The target was a TAL effector repeat-containing protein from Xanthomonas.

Target sequence: KIAKRGGVTAVEAVHAWRNALTGAPLNLTPEQVVAIASNIGGKQALETVQRLLPVLCQAPHDLTPEQVVAIASNGGGKQALETVQRLLPVLCQAPHDLTPEQVVAIASHDGGKQALETVQRLLPVLCQAPHDLTPEQVVAIASNGGGKQALESIFAQLSRPDPALAALTN

Starting minibinder: MSERERKVAEEAIRLMEEYVKQGLSPKEAARKIAKELEKKYGVKFVSPNQIIILYVMAENGIPLIFPFRFVNQ

The predicted pose of the binder on its target:
């Protein structure tokens, strides 16, 4: 079906593209290529892995190829990879002090970009008085599809005035 | 998360749904639920805010994967 427009160039492009990723220097397995490709925006995710895997797997990021594949293998994997490139050093230093494993966990879902950006913004606030969540709670909440929305909802609910405390001050 | 903790968490979520449907704010509902479940199960929540967190997690389809704290009862 996809081979009908002007010959076999679409099929050949898909085949050549798989060969580029499974050969040196990237050496992904065919299974890893399929996992990345099998999501909304999978073509863009594969192109991004080709560009960023060497970058993410060396200092200062020091991720494994398996971690890069995990990030890429979700809807919006391109955006998640680019966001990890930008934010992993930031999130792994004060005041956030997350581990690389925690950052990868947040990134490895549909909408990982938005979850990472929301953690950057809200983790310090949520982990301080009066909210007093732990970093582990924030990471667990963020590490799901819809993590941005869940974190924002928790922040909004916890930031509302307590009716009992309002009565005491008036 | 222990079986006891899971049961208490799931009941807290169910009660939050009921009280919000009745028109209570999440903070008012959380205080009421904390008192009810502390009496029923002989436990003490660190704060009612933990019930709000559990409710938002459930609303967003996030598994109940971190424990909430019971104090010495």
């Amino acid at each position: 079906k996809i081979a009908k427009r002007g010959g076999v160039t679409a099929v050949e492009a898909v085949h050549a593209w798989r060969n580029a990723l499974t050969g040196a220097p990237l050496n992904l397995t065919p299974e890893q290529v399929v996992a990345i490709a099998s999501n909304i925006g999978g073509k863009q995710a594969l192109e991004t892995v080709q560009r960023l895997l060497p970058v993410l797997c060396q200092a200062p990021h020091d991720l494994t190829p398996e971690q890069v594949v995990a990030i890429a293998s979700n809807g919006g994997g391109k955006q998640a990879l680019e966001t990890v490139q930008r934010l992993l050093p930031v999130l792994c230093q004060a005041p956030h002090d997350l581990t690389p494993e925690q950052v990868v966990a947040i990134a490895s879902h549909d909408g990982g970009k938005q979850a990472l950006e929301t953690v950057q913004r809200l983790l310090p606030v949520l982990c301080q008085a009066p909210h007093d969540l732990t970093p582990e709670q924030v990471v667990a909440i963020a590490s799901n599809g819809g993590g941005k929305q869940a974190l924002e909802s928790i922040f909004a609910q916890l930031s509302r005035p307590d009716p009992a405390l309002a009565a005491l001050t008036n | 998360m222990s079986e006891r903790e899971r049961k208490v968490a799931e009941e807290a979520i169910r009660l939050m749904e009921e009280y919000v449907k009745q028109g209570l704010s999440p903070k008012e509902a959380a205080r009421k639920i904390a008192k009810e479940l502390e009496k029923k199960y002989g436990v003490k929540f660190v704060s009612p805010n933990q019930i709000i967190i559990l409710y938002v997690m459930a609303e967003n389809g996030i598994p109940l994967i971190f424990p909430f704290r019971f104090v010495n009862q």

Nothing here was measured: all structures and binding outcomes are computed predictions.

Round 1 tested R31N+M57N. The binder's R31 had formed a salt bridge with target D162, and its M57 had rested against target I141. Predicted affinity decreased relative to the start, which remained the incumbent. The variant could not be placed reliably on the target, but losing a charge pair and a hydrophobic contact was a plausible cause.

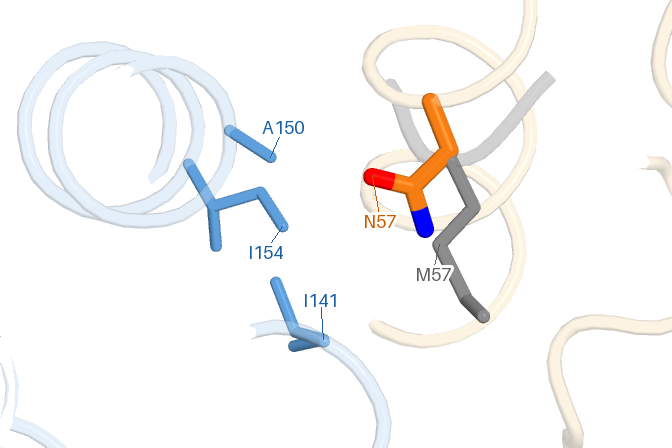
M57N near target I141, A150 and I154, with the old side chain gray, the new one orange and target residues blue. In every panel, a dashed line is a polar contact in that particular model; the text follows the consensus of the predictions, so the two can differ.

Round 2 tested K27Y+I62W. Binder K27 had hydrogen-bonded to the target backbone at L158 and R160 and lain against L158 and D162, while binder I62 had touched target N144. Binding was expected to fall sharply. No dependable bound structure emerged; either aromatic ring may have been too bulky.

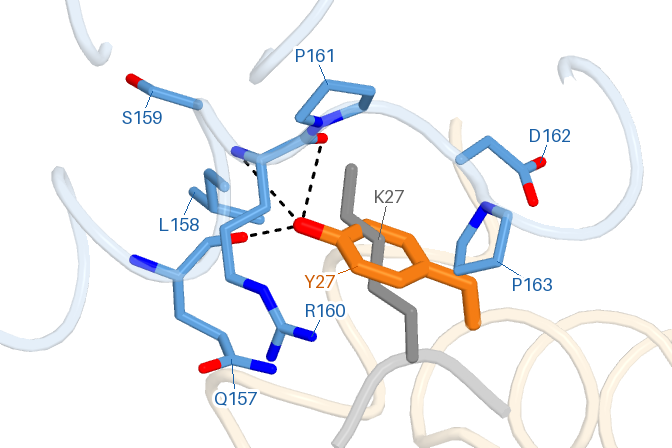
K27Y near target L158, R160 and D162.

Round 3 brought E28A+N60H. Binder E28 had grazed target P163, and N60, in the binder's third helix, had touched target A150. The pair improved predicted affinity and became the incumbent. A28 made no lasting contact, whereas H60 reached target Q149 as well as A150. The ring's broader surface probably helped, though neither mutation was tested alone.

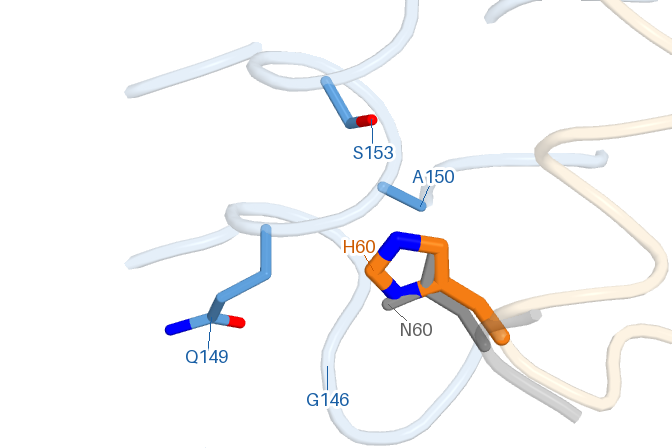
N60H near target Q149, A150 and S153.

Round 4 tried K27Q+F68Y, replacing the binder's backbone-binding lysine and a loop residue then without a stable target contact. Modelled affinity dropped far below the incumbent's. Q27 bonded to the target backbone at Q157 and R160 and still touched D162, but lost L158. A neutral amide may have been a poor substitute for a positive charge near the end of a target helix and an aspartate. Y68 stayed unengaged, while binder P67 gained contact with target Q137.

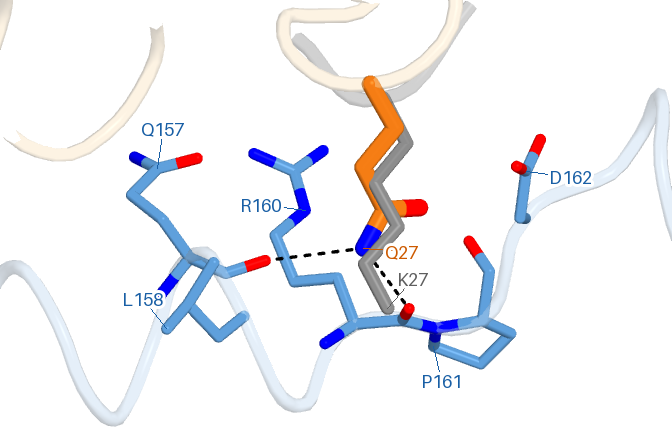
K27Q near target Q157, L158, R160 and D162.

Round 5 tested A28E+R69L. Binder A28 had no regular partner, and loop residue R69 had only brushed target T134. Binding was expected to increase, and both mutations were carried forward. The restored E28 lay against target P163, while L69 made no persistent contact. Elsewhere, binder H60 hydrogen-bonded to target S153, and binder P67 met target E136 and formed a backbone hydrogen bond with Q137. Removing the arginine may have let the loop settle, but the glutamate could also have contributed.

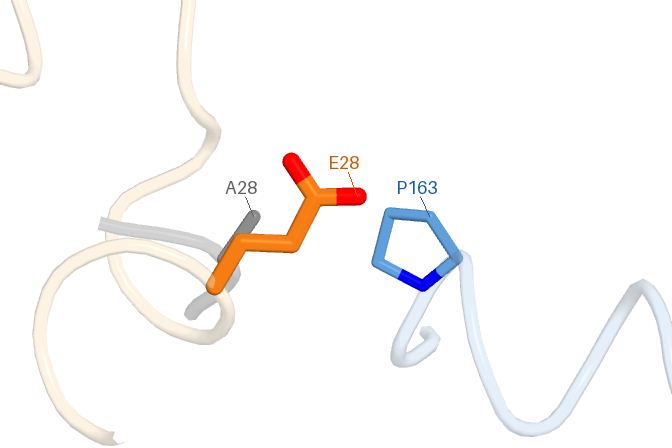
A28E near target P163.

Round 6 introduced I13V+I53L. I13, in the binder's first helix, lay outside the interface; I53, in the third, had nestled among target L133, I154 and L158. The pair weakened predicted affinity. V13 stayed out of contact, and L53 kept I154 but traded the others for target Q137 and I141. Some contacts formed elsewhere, while binder H60 lost its hydrogen bond and P67 its packing. Isoleucine's branching perhaps fitted this hydrophobic patch better.

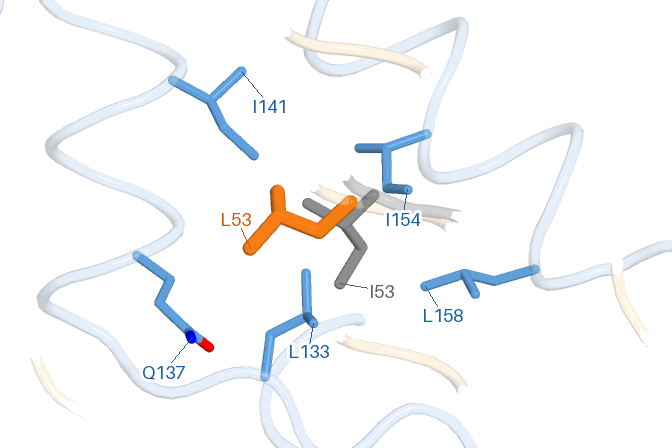
I53L near target L133, Q137, I141, I154 and L158.

Round 7 tried K27R+E28K in the binder's second helix, where K27 had gripped the target backbone and E28 had touched target P163. Computed affinity decreased greatly relative to the incumbent. R27 kept only the bond to target R160, and neither K28 nor binder S25 held on to P163. Positive charge alone therefore seemed insufficient at position 27, although the neighboring charge reversal confounded that reading.

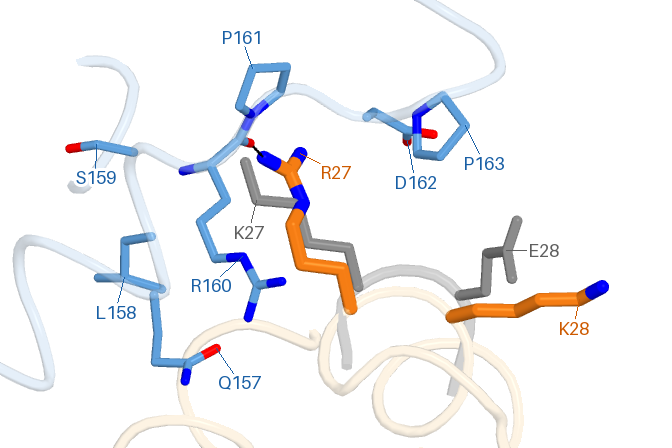
K27R+E28K near target L158, R160, D162 and P163.

Round 8 tested K27R+S47R, changing the same lysine along with a binder loop serine that had no settled contact. Binding was expected to decrease steeply. R27 retained target L158's backbone and D162 but missed R160. R47 gained a salt bridge with target D132 and bonds to the backbone of H131 and D132, yet the binder lost its P163 contacts and the bond from its Q50 to target Q137. The new interactions apparently did not repay those losses.

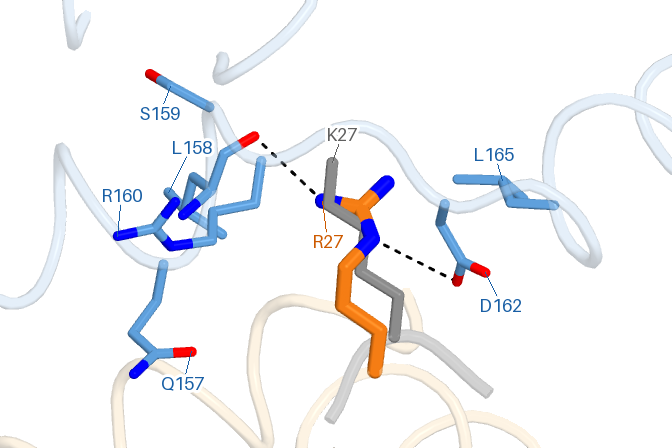
K27R near target L158, R160 and D162.

Round 9 brought H60V+P67H. Binder H60 had engaged target Q149, A150 and S153, and binder P67 had engaged target E136 and Q137. The mutations greatly weakened modelled affinity. V60 reached only A150, H67 merely skimmed Q137, and neighboring binder F66 lost contacts too. Valine was probably too short, and the loop may have needed proline's rigidity.

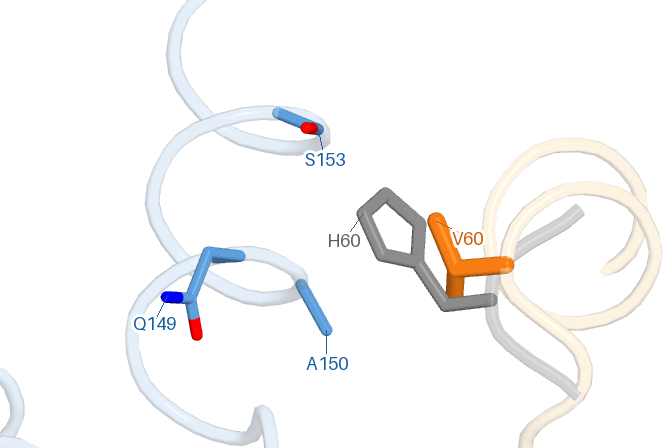
H60V near target Q149, A150 and S153.

Round 10 tried K27D+F68R. Binder K27 had sat beside target D162, and in this incumbent F68 touched target E136 and made a backbone hydrogen bond with Q137. Predicted affinity fell far short of the incumbent's. There was no trustworthy complex to inspect, but repulsion between the new aspartate and D162 was a reasonable suspect.

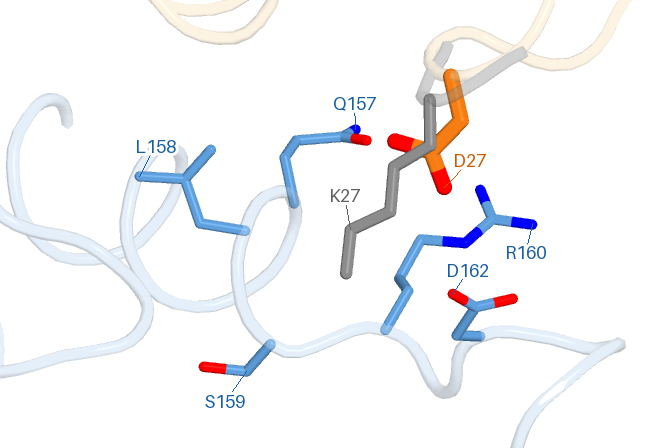
K27D near target L158, R160 and D162.

Round 11 tested I53T+P67Q. Binder I53 had covered target L133, I154 and L158, and P67 had held the binder loop against target E136 and Q137. Binding was expected to be much weaker. T53 made only glancing contacts, and Q67 none that lasted. A small polar residue likely left the hydrophobic patch underfilled, while glutamine may have loosened the loop.

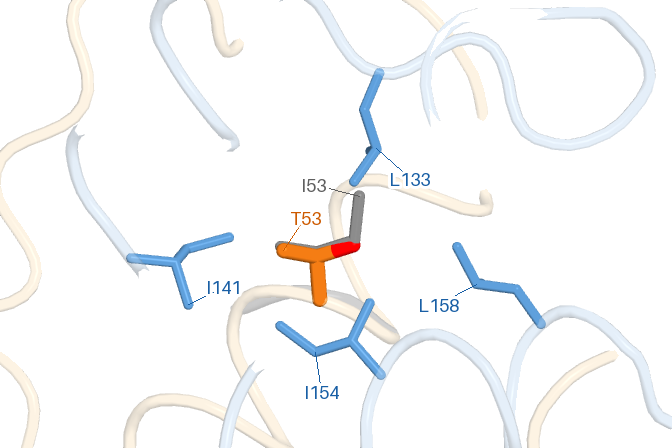
I53T near target L133, I141, I154 and L158.

Round 12 introduced M57S+H60Q in the binder's third helix, where M57 had met target I141 and H60 had spanned target Q149, A150 and S153. This severely weakened predicted affinity. S57 lost I141 and only grazed target I154. Q60 kept Q149 and A150, hydrogen-bonding to Q149 instead of S153, and binder I53, F66 and P67 also shed contacts. The missing nonpolar bulk of methionine seemed the likelier cause, consistent with round 1.

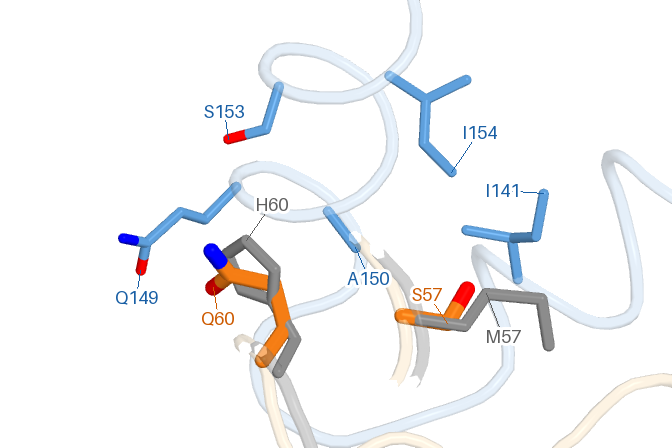
M57S+H60Q near target I141, Q149, A150, S153 and I154.

Round 13 tried S25L+H60N. Binder loop residue S25 had touched target P163, and H60 had the same partners as before. Computed affinity decreased relative to the incumbent. L25 still met P163, but N60 kept only target A150, and binder I53 lost target L158. Together with round 3, this suggested a preference for histidine at position 60.

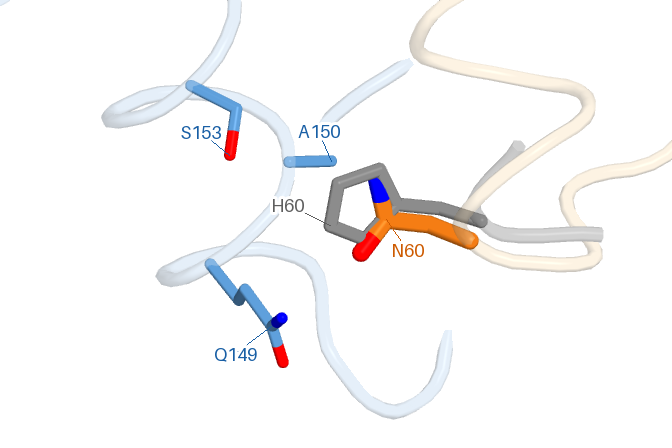
H60N near target Q149, A150 and S153.

Round 14 tested I13V+P26L. Binder I13 had no stable target contact, and P26, at the start of the second helix, had lightly brushed target Q157. Binding was expected to increase, and the variant became the incumbent. L26 settled against Q157 and V13 remained unengaged, while binder H60 lost its bond to target S153, which thus appeared dispensable. Leucine's longer reach was the likelier explanation, though an indirect effect of V13 could not be excluded.

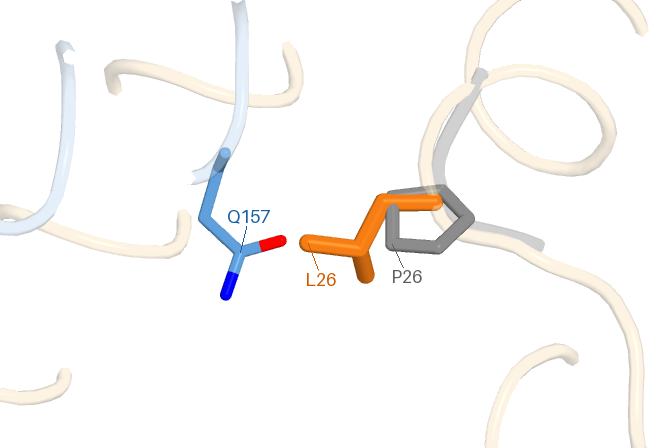
P26L near target Q157.

Round 15 brought R31Y+I62S. Binder R31 had paired with target D162, and binder I62 had leaned on target N144. The pair sharply weakened predicted affinity. Y31 hydrogen-bonded to D162 and also touched target P163 and L168, and S62 hydrogen-bonded to N144. However, the salt bridge was gone, and binder K27 lost contact with D162. The added contacts probably could not replace the charge pair, the isoleucine's bulk, or both.

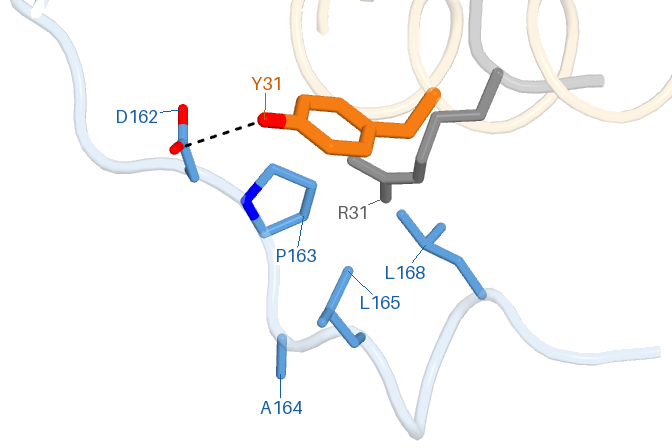
R31Y near target D162, P163 and L168.

The best design overall came from round 14. It carried I13V+P26L+N60H+R69L and was predicted to bind far better than the start.

Final sequence: MSERERKVAEEAVRLMEEYVKQGLSLKEAARKIAKELEKKYGVKFVSPNQIIILYVMAEHGIPLIFPFLFVNQ

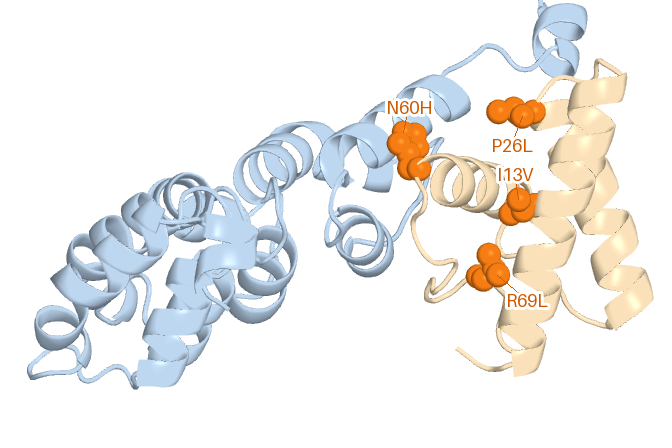
The final complex, with the target pale blue, the binder pale orange and side chains that differ from the start as orange spheres.

Because mutations always came in pairs, the preferences at single positions remained inferences. On the binder's second helix, the predictions favored lysine at 27 to bond with the target backbone at L158 and R160, arginine at 31 to pair with target D162, and leucine at 26 against target Q157. On the third helix, they favored isoleucine at 53 for target L133, I154 and L158, a long nonpolar methionine at 57 for target I141, and histidine at 60 across target Q149 and A150. In the following loop, they favored keeping I62 by target N144 and F66, P67 and F68 around target Q137, with leucine at 69. They disfavored every replacement tried for K27, small polar residues at hydrophobic contacts, loss of the proline at 67, and new polar contacts gained at the expense of established ones.